An arginine stands beside a stretch of leucines and valines on a helical face of RepC, a replication initiation protein from Rhizobium. This face, which also carries acidic side chains, is the site for a 66-residue minibinder. Every structure and binding verdict here comes from computation, with nothing measured at the bench.

Target sequence: MPDDDIVNVSLPLLRSALVHLSQMVPEVFDHWAVFRSSGGLLCRLCYVNPQVYQEAVEVLGQDLAIVALALTAERNADGSVLNPGGYLRELINRRRQGTLRLSRSLFGMASSIRKVH

Starting binder: SDEGLTAAELLDKVRERLAANPGASPETVALTEDFIAAIEAISDEDVEASKARFLLRFVKIMEARQ

Predicted structure:
């Protein structure tokens, strides 16, 4: 499971990519320690069952899981994802298959090159 | 009304909101308690202002997203 999809993910990248989340809860990106502990807040914000997030933690590890949840919250907030629990489950499945590319998605979103529709 | 509250007072509000929701799942309780523990463990001075703002934001989200 070792593709380290997160090695180049920084707080500035997250702020740039996750613009709706940054407007709604800007404090979440102040420090990694705060961000890492934000699972409960983000699940509430995007209506994800905490059990699905705990599965994400088990499969992805803590740091990749919180980034995946933040992406889920962003896509729910911008209207592109209507079923955030299902979206997060799909990210978990992509990780199990070795096809998860979160950093690539974040860089694409930060560039605004092709925003989600 | 909540704008003048200290981080300690806001932590108490998070605890109150959790206790007021006895139907909260064990996972919700665990995630909320992990958040409280993480916030309490941070001692960096440059994070203190963020603590109060983040806690206020969390209380508002708990109120809106019950």
């Amino acid at each position: 499971m070792p593709d380290d999809d997160i090695v180049n993910v920084s707080l500035p990248l997250l702020r740039s990519a996750l613009v709706h989340l940054s407007q709604m809860v800007p404090e979440v990106f102040d420090h990694w320690a705060v961000f890492r502990s934000s699972g409960g807040l983000l699940c509430r914000l995007c209506y994800v069952n905490p059990q699905v997030y705990q599965e994400a933690v088990e499969v992805l590890g803590q740091d990749l899981a919180i980034v995946a949840l933040a992406l889920t919250a962003e896509r729910n907030a911008d209207g592109s994802v209507l079923n955030p629990g299902g979206y997060l489950r799909e990210l978990i499945n992509r990780r199990r298959q070795g096809t998860l590319r979160l950093s690539r998605s974040l860089f694409g979103m930060a560039s605004s090159i092709r925003k989600v529709h | 009304s909540d704008e003048g509250l200290t981080a300690a007072e806001l932590l108490d509000k998070v605890r109150e909101r959790l206790a007021a929701n006895p139907g909260a799942s064990p996972e919700t309780v665990a995630l909320t308690e992990d958040f409280i523990a993480a916030i309490e463990a941070i001692s960096d001075e440059d994070v203190e202002a963020s603590k109060a703002r983040f806690l206020l934001r969390f209380v508002k989200i708990m109120e809106a997203r019950q």

The binder meets RepC mainly through its second and third helices. Each variant is made from, and compared with, the parent sequence, meaning the best design so far.

## Variant 1

In p.Glu27Arg/p.Ile61Thr/p.Arg65Asn, the binder gives up a glutamate touching target Pro50, Gln51 and Gln54, an isoleucine on Leu41, and an arginine against Arg44 and Tyr47. Predicted binding suffers. No reliable placement emerges; the shorter replacements at 61 and 65 may fall short of the target, though no mutation is isolated.

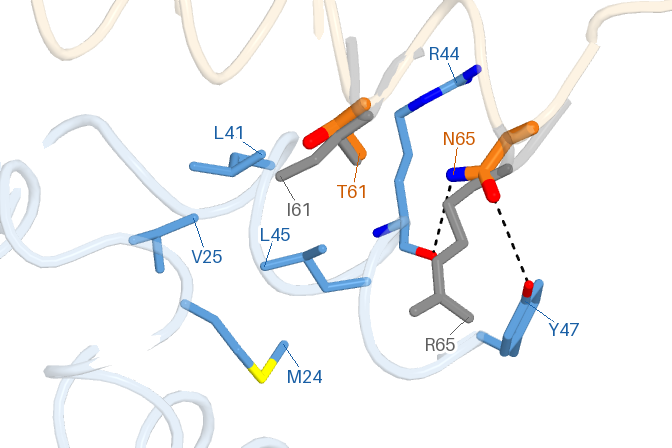
Binder p.Ile61Thr/p.Arg65Asn near target Leu41, Arg44 and Tyr47, with old side chains gray, new ones orange and target residues blue. Here and below, any dashes link polar atoms that lie close in one sampled model; the text follows the consensus of the predictions, so the two can differ.

## Variant 2

The pair p.Phe35Tyr/p.Phe54Leu replaces one ring grazing target Ser37 and another lying on Glu27, Val28, Val34 and Leu41. The binder is predicted to bind far better, and this becomes the parent sequence.

Tyr35 packs on target Leu41 and hydrogen-bonds to the backbone of Ser37 and Gly40, while Leu54 trades Val34 for Val25. The binder shifts, bringing its Ser25 and Thr28 into hydrogen bonds with target Arg44. The added hydroxyl, the smaller hydrophobe or both may permit this seating.

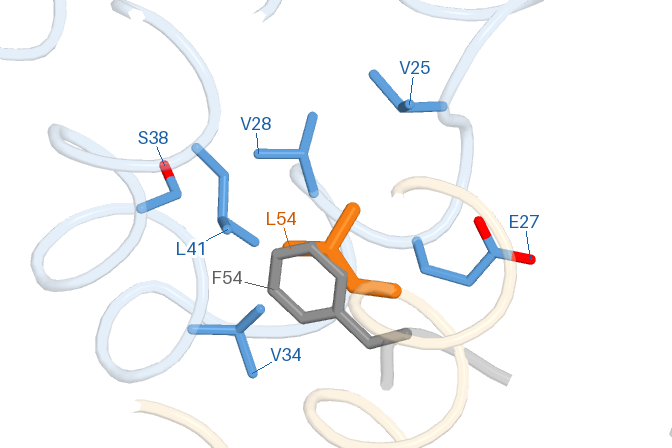
Binder p.Phe54Leu among target Val25, Val28, Val34 and Leu41.

## Variant 3

Binder Phe58, resting on target Leu41, Arg44 and Leu45, undergoes p.Phe58Asp. Expected affinity is lower. The aspartate forms a salt bridge with Arg44 but loses Leu45, and binder Ser25 and Thr28 release Arg44. An ion pair seems poor compensation for a ring covering leucines.

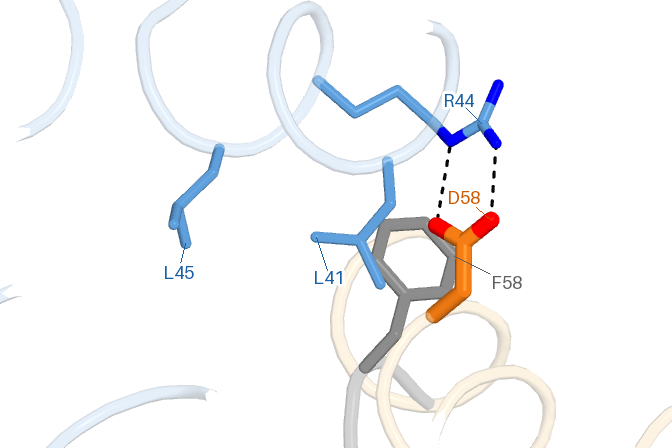
Binder p.Phe58Asp beside target Leu41, Arg44 and Leu45.

## Variant 4

With p.Arg53Tyr, the binder loses an arginine lying against target Glu27. Relative to the parent sequence, the modelled interaction is far weaker. Its geometry is uncertain, but a bulky neutral ring plausibly suits this acidic edge poorly.

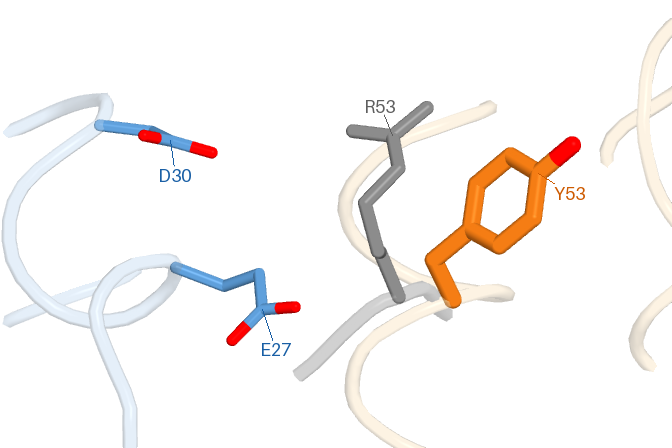
Binder p.Arg53Tyr near target Glu27 and Asp30.

## Variant 5

In p.Glu27Leu/p.Arg53Phe, binder Glu27 starts out brushing target Arg44, and binder Arg53 lies on the target's own Glu27. The modelling suggests much looser binding. No dependable complex results; both mutations put hydrophobes beside charges, and either could be responsible.

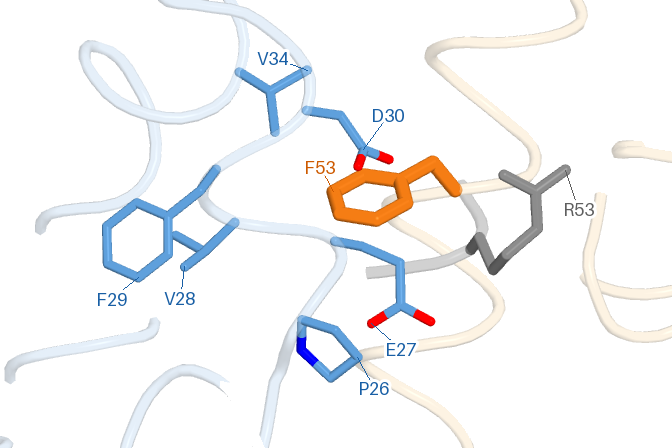
Binder p.Arg53Phe near target Glu27 and Asp30.

## Variant 6

The mutation p.Arg65Tyr removes an arginine that packs on target Leu45 and Tyr47, hydrogen-bonding to the former's backbone and to the latter. Predicted binding suffers badly, and the binder has no settled position. Tyrosine probably cannot reproduce arginine's flexible reach and multiple hydrogen-bond donors.

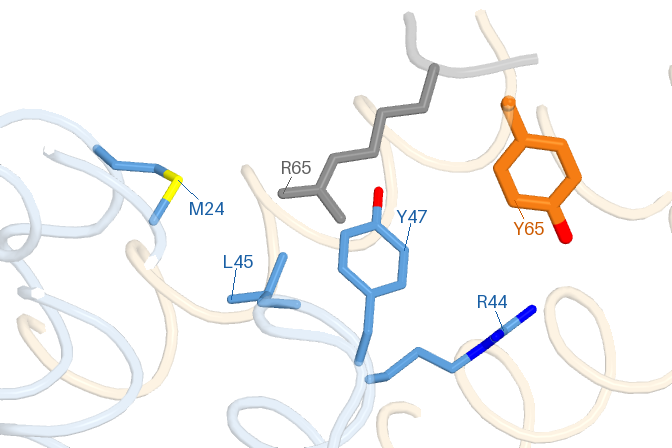
Binder p.Arg65Tyr beside target Leu45 and Tyr47.

## Variant 7

Here p.Lys51Ser/p.Arg53Tyr/p.Phe58Met alters the binder's hydrogen bond to target Ser37, its contact with Glu27, and its cover over Leu41, Arg44 and Leu45. The variant is expected to bind far worse. Its docking is unresolved, and since p.Arg53Tyr is damaging alone, little can be inferred about the others.

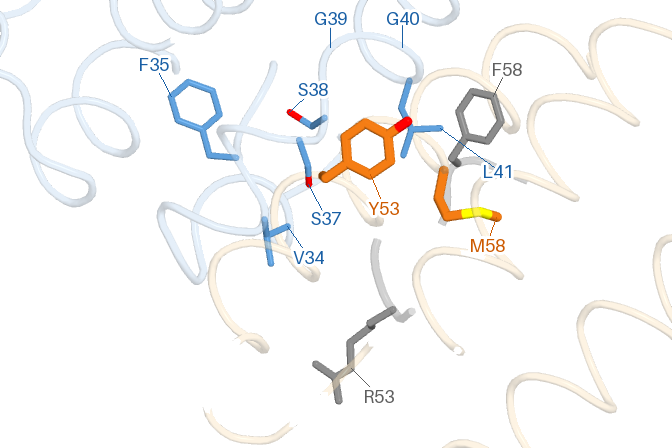
Binder p.Arg53Tyr/p.Phe58Met with target Val34, Ser37 and Leu41.

## Variant 8

Binder Ala38 has no lasting target contact before p.Ala38Gln. Afterwards, computed affinity is much higher, and the mutation joins the parent sequence. Gln38 only grazes target Ser37, while binder Arg53 gains a salt bridge with Asp30. The effect may be indirect, as these contacts hardly explain its size.

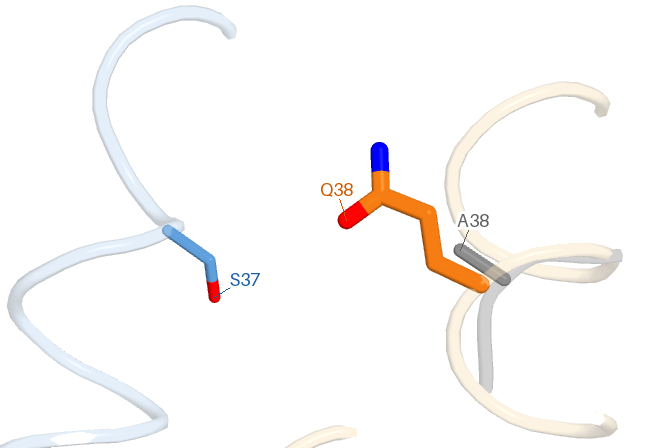
Binder p.Ala38Gln near target Ser37.

## Variant 9

The set p.Leu31Gln/p.Phe58Met/p.Ile61Trp changes binder residues lying on target Gly40, Leu41 and Arg44 (Leu31), Leu41, Arg44 and Leu45 (Phe58), and Met24 and Leu45 (Ile61). The predicted interaction is far weaker. Without a trustworthy structure, added polarity, a lost ring and crowding by tryptophan all remain possible causes.

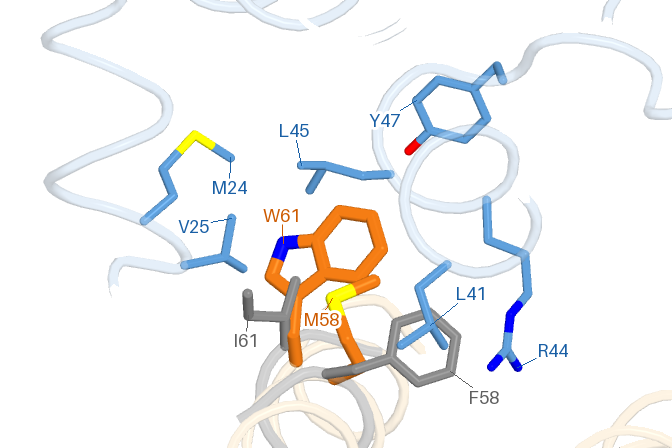
Binder p.Phe58Met/p.Ile61Trp around target Met24, Leu41 and Leu45.

## Variant 10

Before p.Glu27Arg/p.Lys51Tyr/p.Leu54Asp, binder Glu27 forms a salt bridge with target Arg44, Lys51 hydrogen-bonds to Ser37, and Leu54 sits on Val25, Glu27, Val28 and Leu41. The modelled complex suggests looser binding.

The binder docks differently: Arg27 reaches target Met24 and the Gln23 backbone, Tyr51 meets Pro50, and Asp54 just skims Gly40. A carboxylate in the hydrophobic patch, or repulsion between arginines, could drive the move.

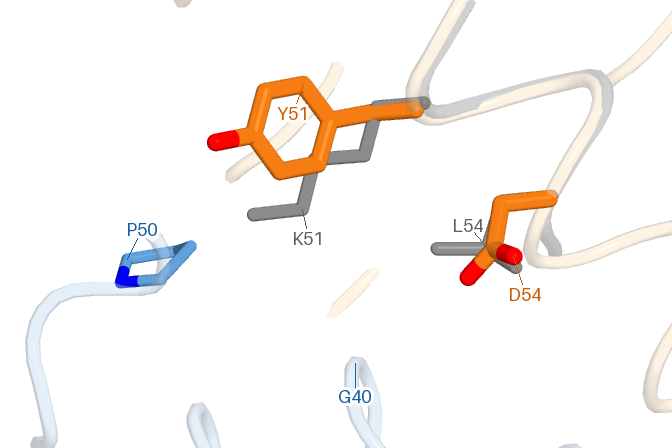
Binder p.Lys51Tyr/p.Leu54Asp with target Gly40 and Pro50.

## Variant 11

With p.Leu31Met/p.Arg53Leu/p.Phe58His, the binder changes Leu31 and Phe58, both on target Leu41 and Arg44, and the arginine paired with Asp30. Predicted binding deteriorates sharply. No convincing arrangement is found; leucine beside acids and polar histidine over leucines are both plausible liabilities.

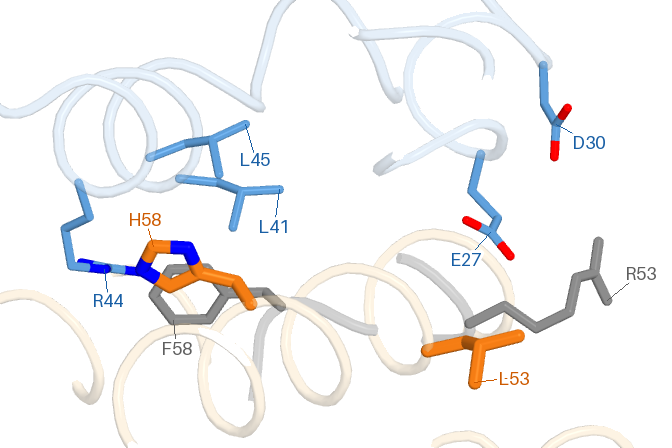
Binder p.Arg53Leu/p.Phe58His near target Asp30, Leu41 and Leu45.

## Variant 12

The mutation p.Ser43Pro affects a binder loop residue with no steady hold on the target. The variant is predicted to bind far worse. Proline makes no steady contact either, yet hydrogen bonds from binder Tyr35, Ser50 and Lys51 to target Gly40, Asp30 and Ser37, respectively, disappear. A stiffened loop may misalign the flanking helices.

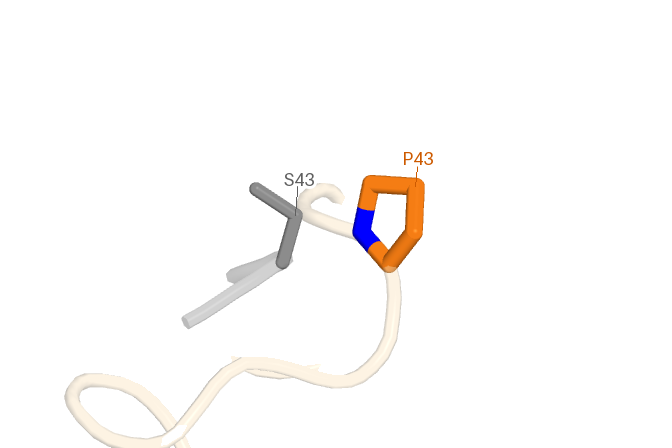
Binder p.Ser43Pro, with no target residue close enough to draw.

## Variant 13

In p.Asp46Val/p.Arg65Gly, the binder loses an aspartate grazing target His31 and the arginine bonded to Leu45 and Tyr47. Expected affinity is much lower, with no clear binding mode. Glycine offers no side-chain bonds and destabilizes helices, making it the likelier cause, though it is not tested alone.

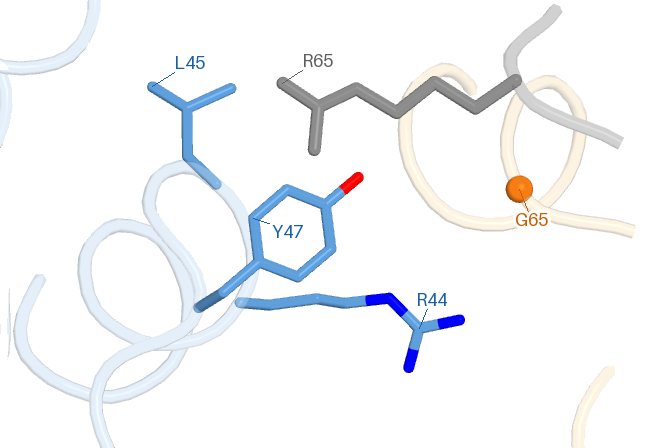
Binder p.Arg65Gly near target Arg44, Leu45 and Tyr47.

## Variant 14

Binder Val47 rests on target His31 until p.Val47Ser. The modelled interaction is weaker than the parent sequence's. Serine keeps no steady contact, and the binder slides, losing Tyr35's backbone hydrogen bonds and Ser25's bond to target Arg44. Valine's small nonpolar contact apparently helps hold the alignment.

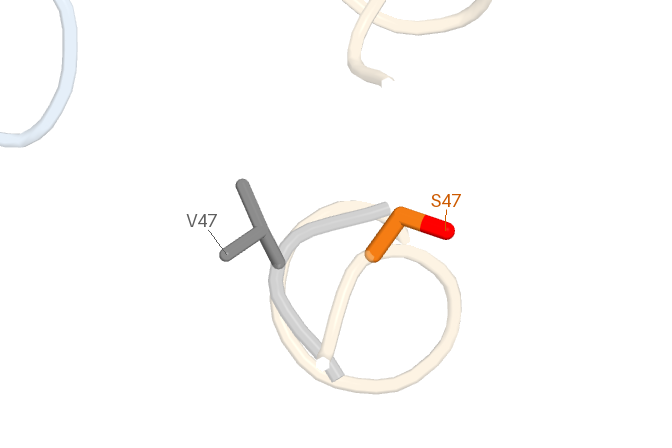
Binder p.Val47Ser, with no target residue within drawing range.

## Variant 15

The trio p.Tyr35Gln/p.Ser50Thr/p.Lys51Tyr replaces binder residues hydrogen-bonded to the target's Ser37 and Gly40 backbone, Asp30, and Ser37, respectively. The modelling suggests tighter binding, and all three enter the parent sequence.

Gln35 retains contact with target Leu41, Thr50 packs on Asp30, His31 and Val34, and Tyr51 lies on Val34 and Ser37, bonding to the latter's backbone. Better cover of Val34 may outweigh the lost hydrogen bonds and binder Arg53's lost salt bridge, but credit cannot be divided.

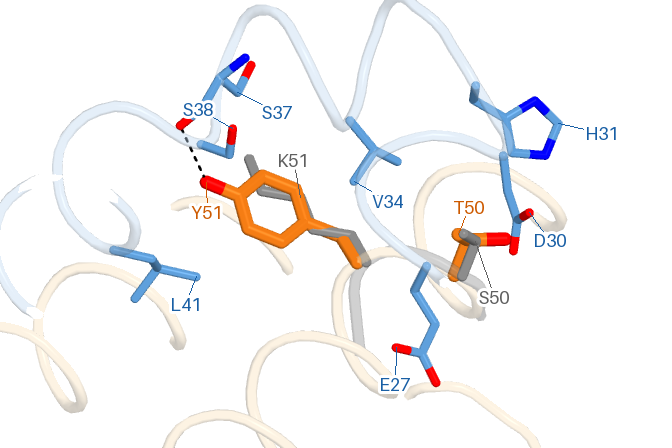
Binder p.Ser50Thr/p.Lys51Tyr against target Asp30, His31, Val34 and Ser37.

## Variant 16

For p.Asp46Thr/p.Arg53His, the outgoing binder residues brush target His31 and pack on Glu27, respectively. Predicted binding is essentially unaffected, and the parent sequence stays. Thr46 has no steady contact, while His53 still meets Glu27. A compact polar ring seems acceptable here, so a full positive charge may be unnecessary.

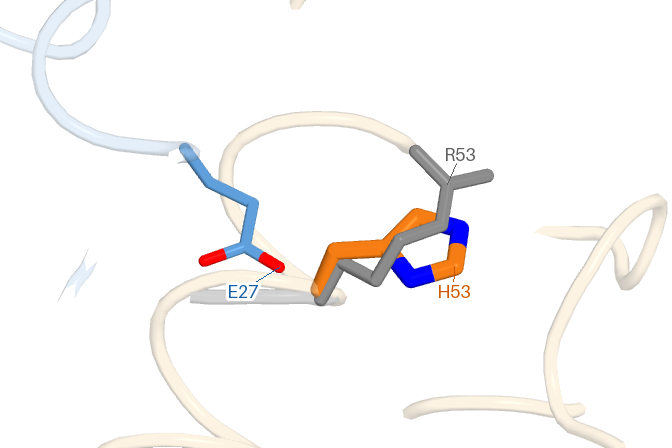
Binder p.Arg53His beside target Glu27.

## Variant 17

The pair p.Leu54Gln/p.Leu55Phe changes neighbouring binder leucines on target Leu41, the first also touching Val25 and Val28. The variant is expected to bind far worse and cannot be placed reliably. Glutamine may be too polar for this patch, or phenylalanine too large.

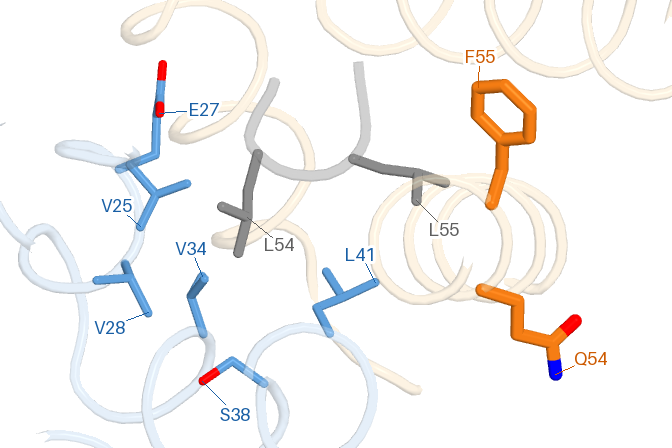
Binder p.Leu54Gln/p.Leu55Phe near target Val25, Val28 and Leu41.

## Variant 18

In p.Thr50Tyr/p.Arg53Tyr, rings replace the binder threonine on target Asp30, His31 and Val34 and the arginine on Glu27. Computed affinity is much lower, and the complex is ill-defined. Tyr53 is already a known predicted liability, while Tyr50 may add crowding.

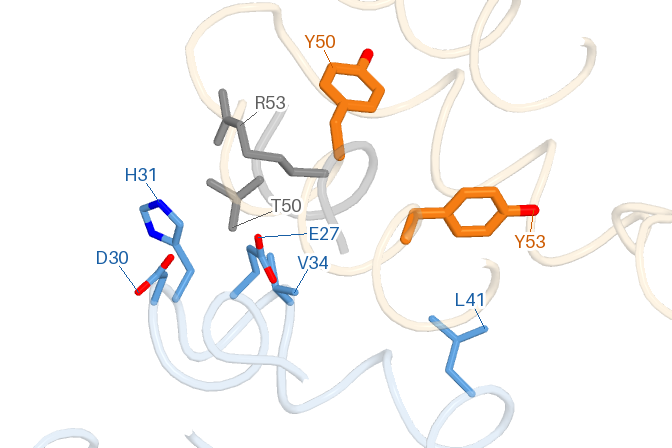
Binder p.Thr50Tyr/p.Arg53Tyr near target Glu27, Asp30, His31 and Val34.

## What the predictions favor

The best design overall is variant 15, which carries p.Phe35Gln/p.Ala38Gln/p.Ser50Thr/p.Lys51Tyr/p.Phe54Leu relative to the start. Its interface is modelled with confidence, and it is predicted to bind far better than the starting binder.

Final binder: SDEGLTAAELLDKVRERLAANPGASPETVALTEDQIAQIEAISDEDVEATYARLLLRFVKIMEARQ

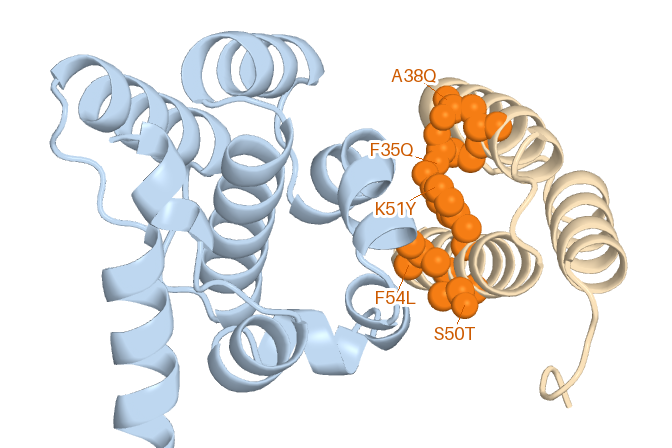
The final complex, with the target pale blue, the binder pale orange and side chains that differ from the start as orange spheres.

The predictions favor nonpolar cover for target Val25, Val28, Leu41 and Leu45, supplied by binder Leu31, Leu54, Leu55, Phe58 and Ile61. Beside this core, binder Thr50 and Tyr51 cover target Val34, and Val47 supplies a small hydrophobic contact. Of these positions, only 47 and 58 are tested singly.

The rim calls for polar partners: binder Ser25 and Thr28 for target Arg44, Arg57 for Glu27, and Arg65 for Tyr47 and the Leu45 backbone. Binder position 53 accepts arginine or, apparently, histidine, and glutamine is preferred to alanine at 38 for reasons that remain unclear.

The predictions argue against acidic or polar replacements in the binder's hydrophobic core, tyrosine or hydrophobes at 53, loss of Arg65, serine at 47 and proline at 43.